# Substitution by substitution: a minibinder for Topoisomerase I damage affected protein 2

The target is Topoisomerase I damage affected protein 2 from Saitoella complicata, and the binder is a 66-residue miniprotein.

Target sequence: MQRQYHRGANTSDSAGKPHLLTKYKTTNNMTASAPVSIDTLKQSASSACAKALSGVLSYDHTQTSTWSSDIINTLLSDLHGHFGSSYKLVVNSIVLQTSEAGPQQGLNVAHGAFWDNTKDGLWTYDYNEVKGVRVVVTVTWTAV

Starting binder: DDEEKLIYIIVINVVESAKELLEETGKDIKVSVHVKILFYDGTISYWKIEIEVTKDGVEIKVKKLN

Folding the sequences together gives this model.
């Protein structure tokens, strides 16, 4: 997926930058190829984050690796059966400290690994239910 | 199918987004990224990425955990 277009907030120097993917805006247009419903993705990601951050009241940098590992393991366990052996799955979890809960300006985690939009896809979930903690989870699939 | 290329692309995209967030908030951005890749043969690759973006530059640490 070396094709691109790009328009980001930071465009002053960016001829040829893959900014469109980086300004992906968490849209669903990269999910047309998904072998699993968007509702299933939402439920799985929401449940994984809620479970991993259960009882968490604030950001704790010593726990971020544990939170991420728990989220990713739960999510892969939930989703592996829906995708099967016909796909390579990439699940990443990003944890950062924020000053307050709720919607925040985008942290775009899309990447330019896609090379066949008819079979490959990406879906991003933003979890902001815990004050001071933001988790962005991305599920990426590429077909064999 | 280059695993290291995928990780590099993730790093670039996160850094670019973190720079934008720094500009918007005026605060240093520290990001912890965990990436797990499940290959179709059942093998797993697991990576930890730590990124810090400040006005003075970017620090990146990448480690394969397995």
């Amino acid at each position: 997926m070396q094709r691109q277009y790009h328009r980001g907030a930071n465009t002053s120097d960016s001829a040829g930058k893959p900014h469109l993917l980086t300004k992906y805006k968490t849209t669903n247009n990269m999910t047309a190829s998904a072998p699993v419903s968007i509702d299933t993705l939402k439920q799985s990601a929401s449940s994984a984050c809620a479970k991993a951050l259960s009882g968490v009241l604030s950001y704790d940098h010593t726990q971020t690796s544990t939170w991420s590992s728990d989220i990713i393991n739960t999510l892969l366990s939930d989703l592996h059966g829906h995708f099967g052996s016909s796909y390579k799955l990439v699940v990443n979890s990003i944890v950062l400290q924020t000053s307050e809960a709720g919607p925040q300006q985008g942290l775009n985690v899309a990447h330019g690994a896609f090379w066949d939009n008819t079979k490959d896809g990406l879906w991003t979930y933003d979890y902001n239910e815990v004050k001071g903690v933001r988790v962005v989870v991305t599920v990426t699939w590429t077909a064999v | 199918d280059d695993e290291e290329k995928l990780i590099y692309i993730i790093v670039i995209n996160v850094v670019e987004s973190a720079k934008e967030l720094l500009e918007e908030t005026g605060k240093d951005i520290k990001v912890s990224v965990h990436v797990k890749i499940l290959f179709y043969d059942g093998t797993i690759s697991y990576w930890k990425i730590e990124i810090e973006v400040t006005k003075d530059g970017v620090e990146i640490k990448v480690k394969k955990l397995n």

The binder's first strand pairs with a target strand through backbone hydrogen bonds to target L89, V91, S93 and V95. Side chains on one face of this binder strand reach a target helix carrying S65, S68, I72, L76 and H80. On the other side, the binder's helix lies across the target's sheet, near target V90, L107, A110 and H111.

All structures and binding outcomes here are computed predictions, and none has been measured. Each design makes substitutions in the current lead, the best binder so far, and is compared with it.

## Design 1: A18N and F39Y

Binder A18, in the helix, has no lasting contact with the target, while binder F39, in the first strand, rests against target K88. In predicted binding, is the A18N/F39Y variant an improvement or a regression over the starting binder?

Result: A regression, so the starting binder remains the current lead.

N18 only grazes target L96 and Q105, and Y39 keeps the contact with target K88. The binder shifts, bringing its V31 against target L96 and taking its I10 off target H111. That shift may explain the loss, but it cannot be assigned to either substitution alone.

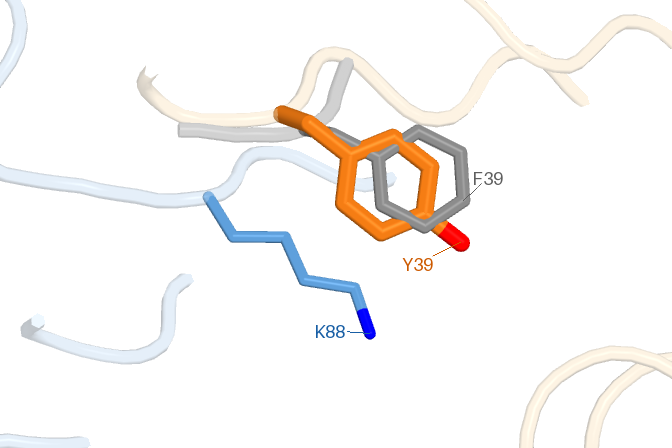
F39Y beside target K88, with the old side chain in gray, the new one in orange and the target in blue. Only one of the repeated predictions is pictured each time, with dashes for its possible hydrogen bonds; some don't hold up in repeat predictions, and the text doesn't count them.

## Design 2: S17A and H34M

In the binder's helix, S17 touches target L107 and N108 and hydrogen-bonds to the latter's backbone. In the first strand, H34 touches target S65 and S68 and hydrogen-bonds to S65. Do S17A and H34M give better predicted affinity than the current lead has?

Result: Yes, better predicted affinity. Both substitutions are carried forward.

A17 sits against target L107, and M34 lies on target S68 while keeping the backbone pairing with target S93. Binder S32 gains a hydrogen bond to target T64. Nonpolar side chains may suit these spots because polar groups must shed water to be buried, though the two contributions cannot be separated.

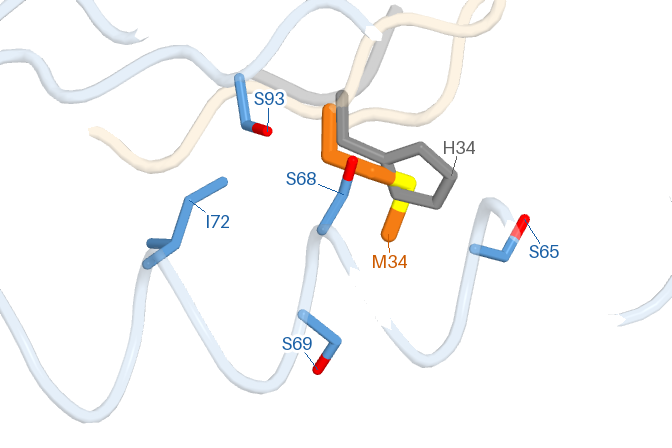
H34M with target S65, S68, S69, I72 and S93.

## Design 3: I9K and K19Y

Both positions are in the binder's helix, where I9 now leans on target F114 and K19 has no regular partner. Are I9K and K19Y expected to make the binder bind better?

Result: No, it is predicted to bind far worse.

K9 merely brushes target A113, and Y19 makes no lasting contact. Replacing a hydrophobic contact on an aromatic ring with a charged side chain is a plausible cause, although K19Y may contribute.

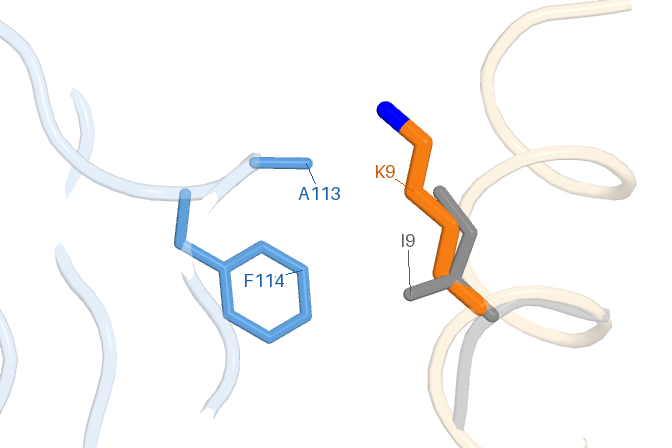
I9K with target A113 and F114.

## Design 4: L21F and E50R

Binder L21, in the helix, lightly touches target L96, Q105 and G106. Binder E50, in the second strand, just reaches target H61 and S65. Is the L21F/E50R variant worth synthesizing if the goal is tighter binding?

Result: No, its predicted binding is much weaker.

R50 hydrogen-bonds to target H61 and S65 and lies against H61, while F21 grazes only target Q105. The binder shifts, and its V31 meets target L96. One or both larger side chains may displace it from a better fit, so new hydrogen bonds alone do not establish a gain.

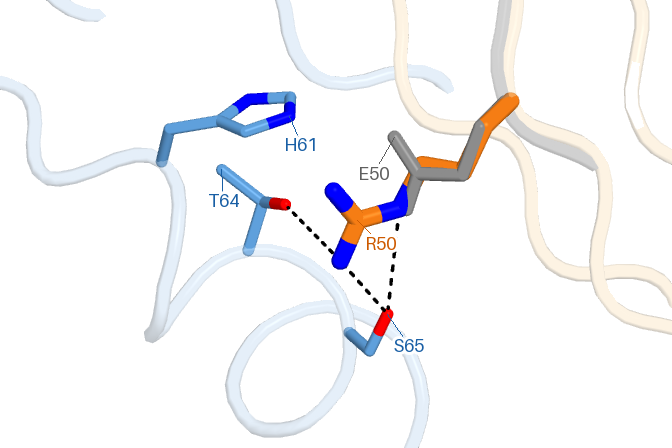
E50R with target H61, T64 and S65, the old binder overlaid on the new pose.

## Design 5: I9E

Binder I9, the helix residue resting on target F114, now changes alone. In modelled binding, is I9E an improvement or a regression over the current lead?

Result: A large regression.

E9 makes only glancing contact with target H111 through F114, and binder V14 loses its contact with target V109. Both charges tried at position 9 fare badly, which suggests that this patch needs a hydrophobic partner.

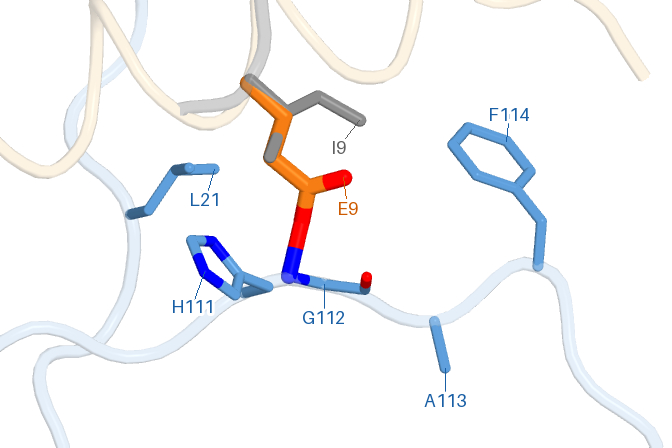
I9E with target L21 and H111 through F114, the old binder overlaid on the new pose.

## Design 6: N13S and T25V

In the binder's helix, N13 lies against target A110 and hydrogen-bonds to its backbone, while T25 skims target Q105. Do N13S and T25V give better computed affinity than the current lead has?

Result: No, poorer computed affinity.

S13 keeps the hydrogen bond but loses the packing, and V25 still skims target Q105. Serine may be too short to fill the space asparagine occupies, though an effect of T25V cannot be excluded.

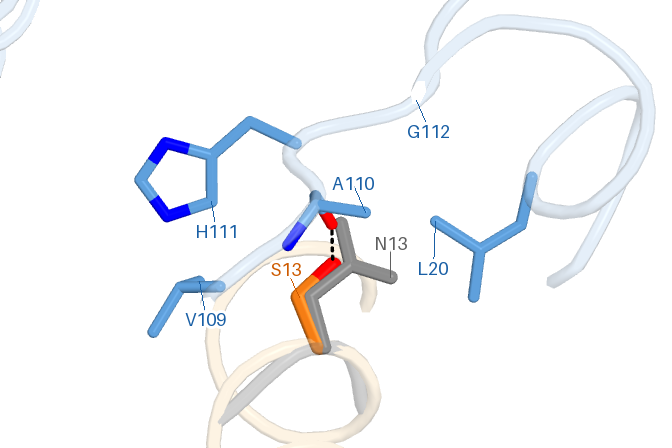
N13S with target V109 through G112, the old binder overlaid on the new pose.

## Design 7: V14W and E20T

Binder V14 contacts target V109, and binder E20, further along the helix, brushes target K23. Are V14W and E20T predicted to make the binder bind better?

Result: No, predicted binding drops steeply.

The variant cannot be placed reliably on the target, so its contacts are unknown. Tryptophan may be too bulky for the space between the binder's helix and the target's sheet, but it is not tested alone.

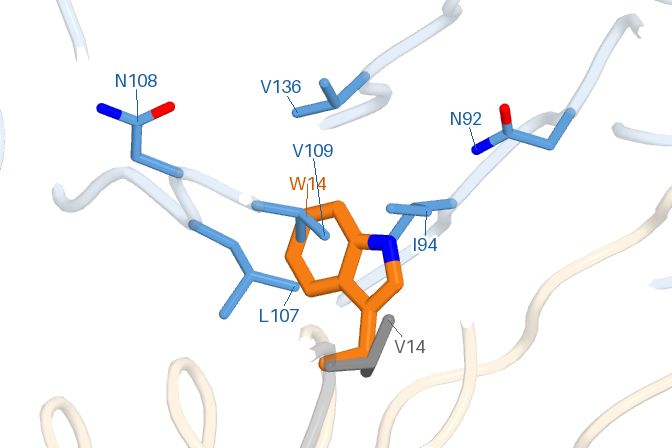
V14W overlaid on the earlier pose, with target residues including I94, L107 and V109.

## Design 8: L38F

Binder L38, in the first strand, nestles against target H80 and L89 and pairs with the latter's backbone. Is L38F worth synthesizing for tighter binding?

Result: No, it is expected to bind far worse.

No dependable bound arrangement emerges. Phenylalanine is hydrophobic too, so the likely difficulty is fitting a larger, rigid ring where leucine sits.

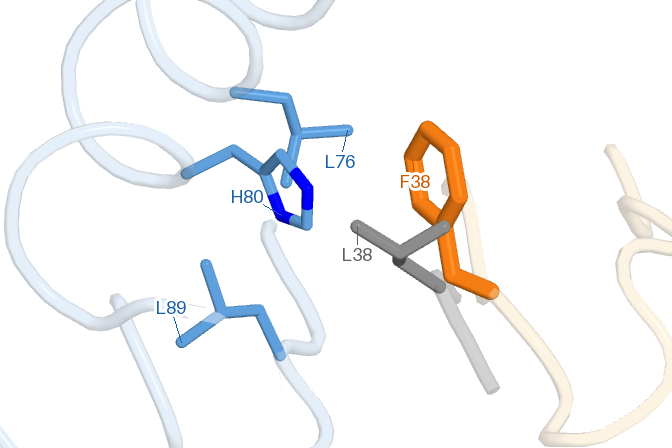
L38F with target L76, H80 and L89.

## Design 9: S32N

Binder S32, in the first strand, hydrogen-bonds to target T64 and pairs with the backbone of target V95. In predicted binding, is S32N an improvement or a regression over the current lead?

Result: An improvement. S32N joins S17A and H34M in the current lead.

N32 keeps the backbone pairing, lies against target T64 and S65, and now hydrogen-bonds to target S68. Binder M34 gains contacts with target S69 and I72, and binder Y46 also meets I72, although binder V14 loses target V109. Asparagine's longer reach seems to settle the binder's strands against the target helix.

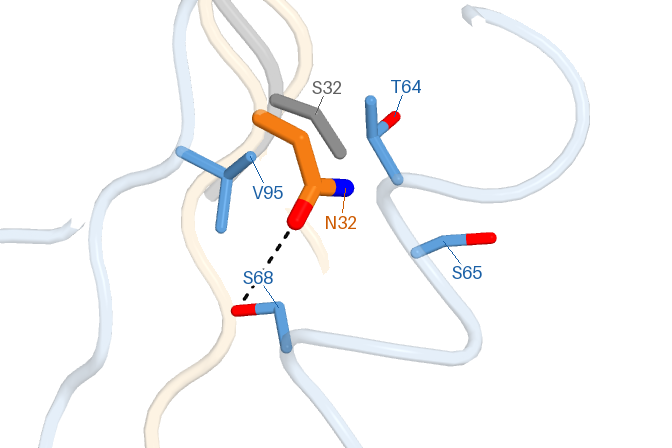
S32N with target T64, S65, S68 and V95.

## Design 10: E20G and L38Q

Binder E20, in the helix, now has no persistent contact, while binder L38, in the first strand, sits among target L76, H80 and L89. Do E20G and L38Q give better predicted affinity than the current lead has?

Result: No, far poorer predicted affinity.

The binder's position becomes uncertain. Glutamine would put a polar amide in a largely hydrophobic recess, and glycine tends to destabilize helices. Either could account for the loss.

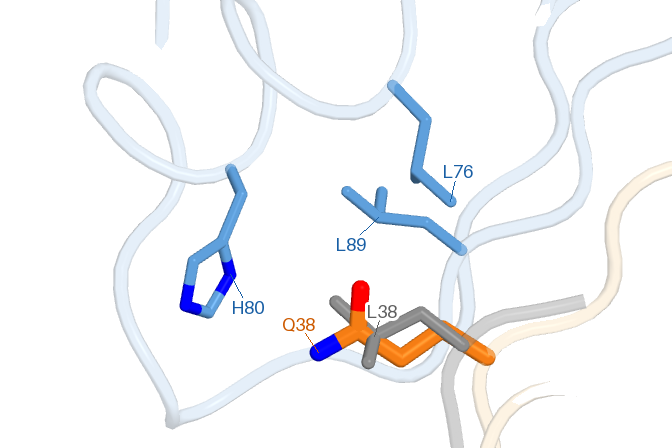
L38Q overlaid on the earlier pose, with target L76, H80 and L89.

## Design 11: V33F and M34I

These neighbors point from opposite faces of the binder's first strand, V33 onto target I94 and M34 onto target S68, S69 and I72. Are V33F and M34I expected to improve binding?

Result: No, modelled binding is much worse.

There is no trustworthy complex to inspect. A large ring on one face, or branching near the backbone on the other, could obstruct pairing with the target strand.

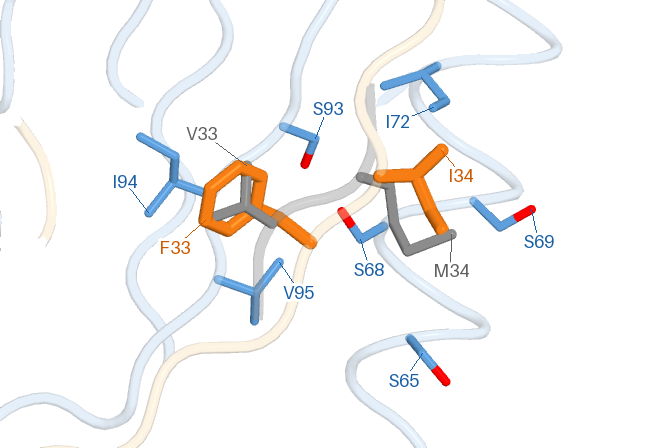
V33F and M34I overlaid on the earlier pose, with target residues including S68, S69, I72 and I94.

## Design 12: M34L

Binder M34 stretches from the first strand across target S68, S69 and I72. Is M34L alone worth synthesizing if the goal is tighter binding?

Result: No, it is predicted to bind far more weakly.

Even this conservative substitution leaves the binder without a reliable placement. Methionine's flexible, unbranched chain may follow the target helix in a way that leucine, isoleucine and histidine cannot.

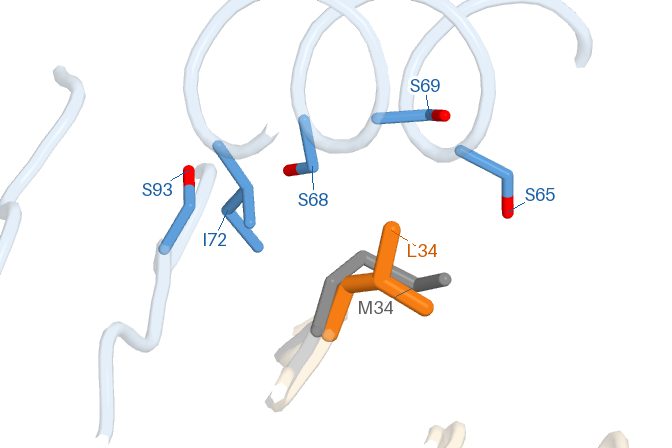
M34L with target S65, S68, S69, I72 and S93.

## Design 13: I12A

Binder I12, in the helix, makes no consistent contact with the target. In computed binding, is I12A an improvement or a regression over the current lead?

Result: Neither; it performs on par and is not carried forward.

A12 also lacks a steady partner, which probably explains why trimming this side chain matters so little.

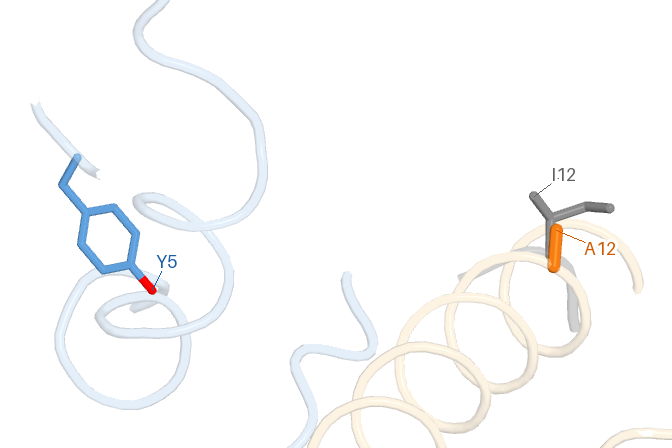
I12A with target Y5.

## Design 14: L21D

Binder L21, in the helix, now rests on G106 in a target loop. Does L21D give better modelled affinity than the current lead has?

Result: No, much poorer modelled affinity.

D21 only brushes target Q105 and G106. Short, charged aspartate probably cannot replace leucine's nonpolar surface, and it favors helices less. The variant containing L21F also fares badly, so shape may matter here as well.

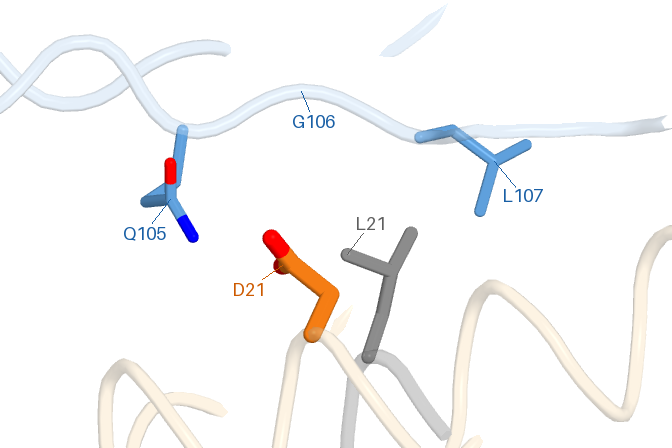
L21D with target Q105, G106 and L107.

## Design 15: K5E

Binder K5, near the start of the helix, has no stable target contact. Is reversing its charge with K5E predicted to make the binder bind better?

Result: No, predicted binding stays about the same, and the current lead keeps K5.

E5 comes to rest against target Y5, but this added contact brings no evident benefit, perhaps because it is peripheral.

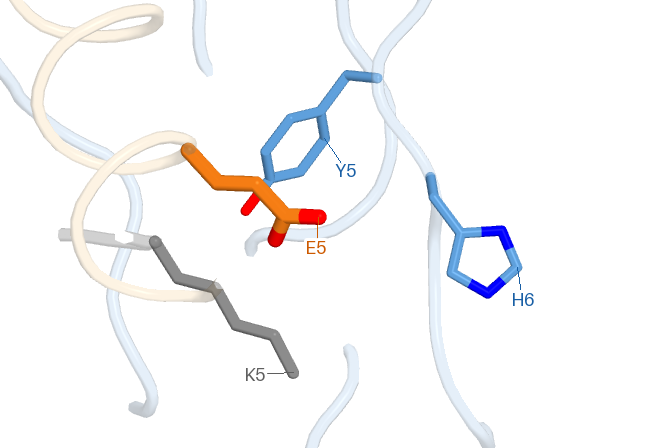
K5E with target Y5 and H6.

## Design 16: V31I

Binder V31, in the first strand, makes light contact with target I94, V95 and L96. Is V31I worth synthesizing for tighter binding?

Result: Probably not; predicted binding looks unchanged, and V31 stays.

I31 touches the same residues just as lightly, so its extra carbon apparently adds no useful packing.

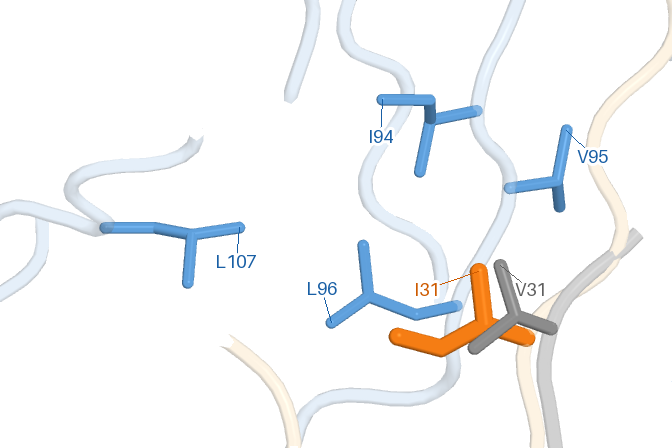
V31I with target I94, V95, L96 and L107.

## The final binder

The best overall is design 9, which carries S17A, S32N and H34M. It is predicted to bind far better than the starting binder, and its interface is modelled with confidence.

Final binder: DDEEKLIYIIVINVVEAAKELLEETGKDIKVNVMVKILFYDGTISYWKIEIEVTKDGVEIKVKKLN

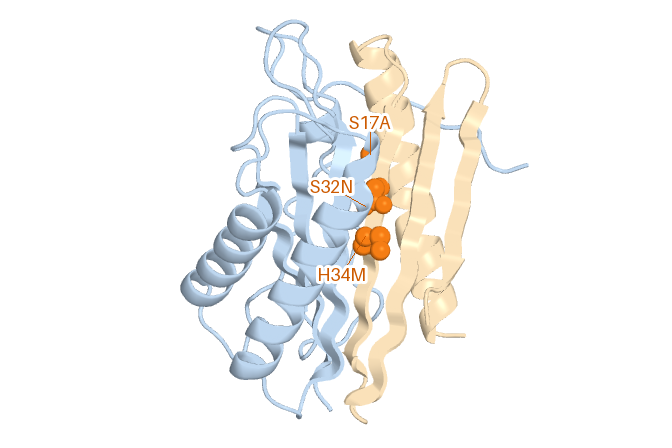
The whole final complex, with the target in pale blue, the binder in pale orange and the side chains changed by S17A, S32N and H34M as orange spheres.

## What this target wants from a binder

The predictions favor a binder strand whose positions 32, 34, 36 and 38 pair with the target's backbone while their side chains fit the target helix. That means asparagine at 32 to hydrogen-bond with target S68, flexible methionine at 34 to reach target S69 and I72, and leucine at 38 among target L76, H80 and L89. Binder K36, Y40 and Y46 add packing and hydrogen bonds, though no alternatives are tested there.

On the binder's helix, the predictions favor aliphatic side chains at 9 and 21. Valine at 14, alanine at 17 and asparagine at 13 also appear suitable, but that evidence comes from paired substitutions. Binder positions 5, 12 and 31 accept the changes tried without predicted gain.

The predictions argue against charge at binder positions 9 and 21, branching at 34 and an aromatic ring at 38. Less certainly, they disfavor large rings at 14, 21 and 33 and a polar side chain at 38. Across this interface, a side chain's shape appears to matter as much as its hydrophobicity.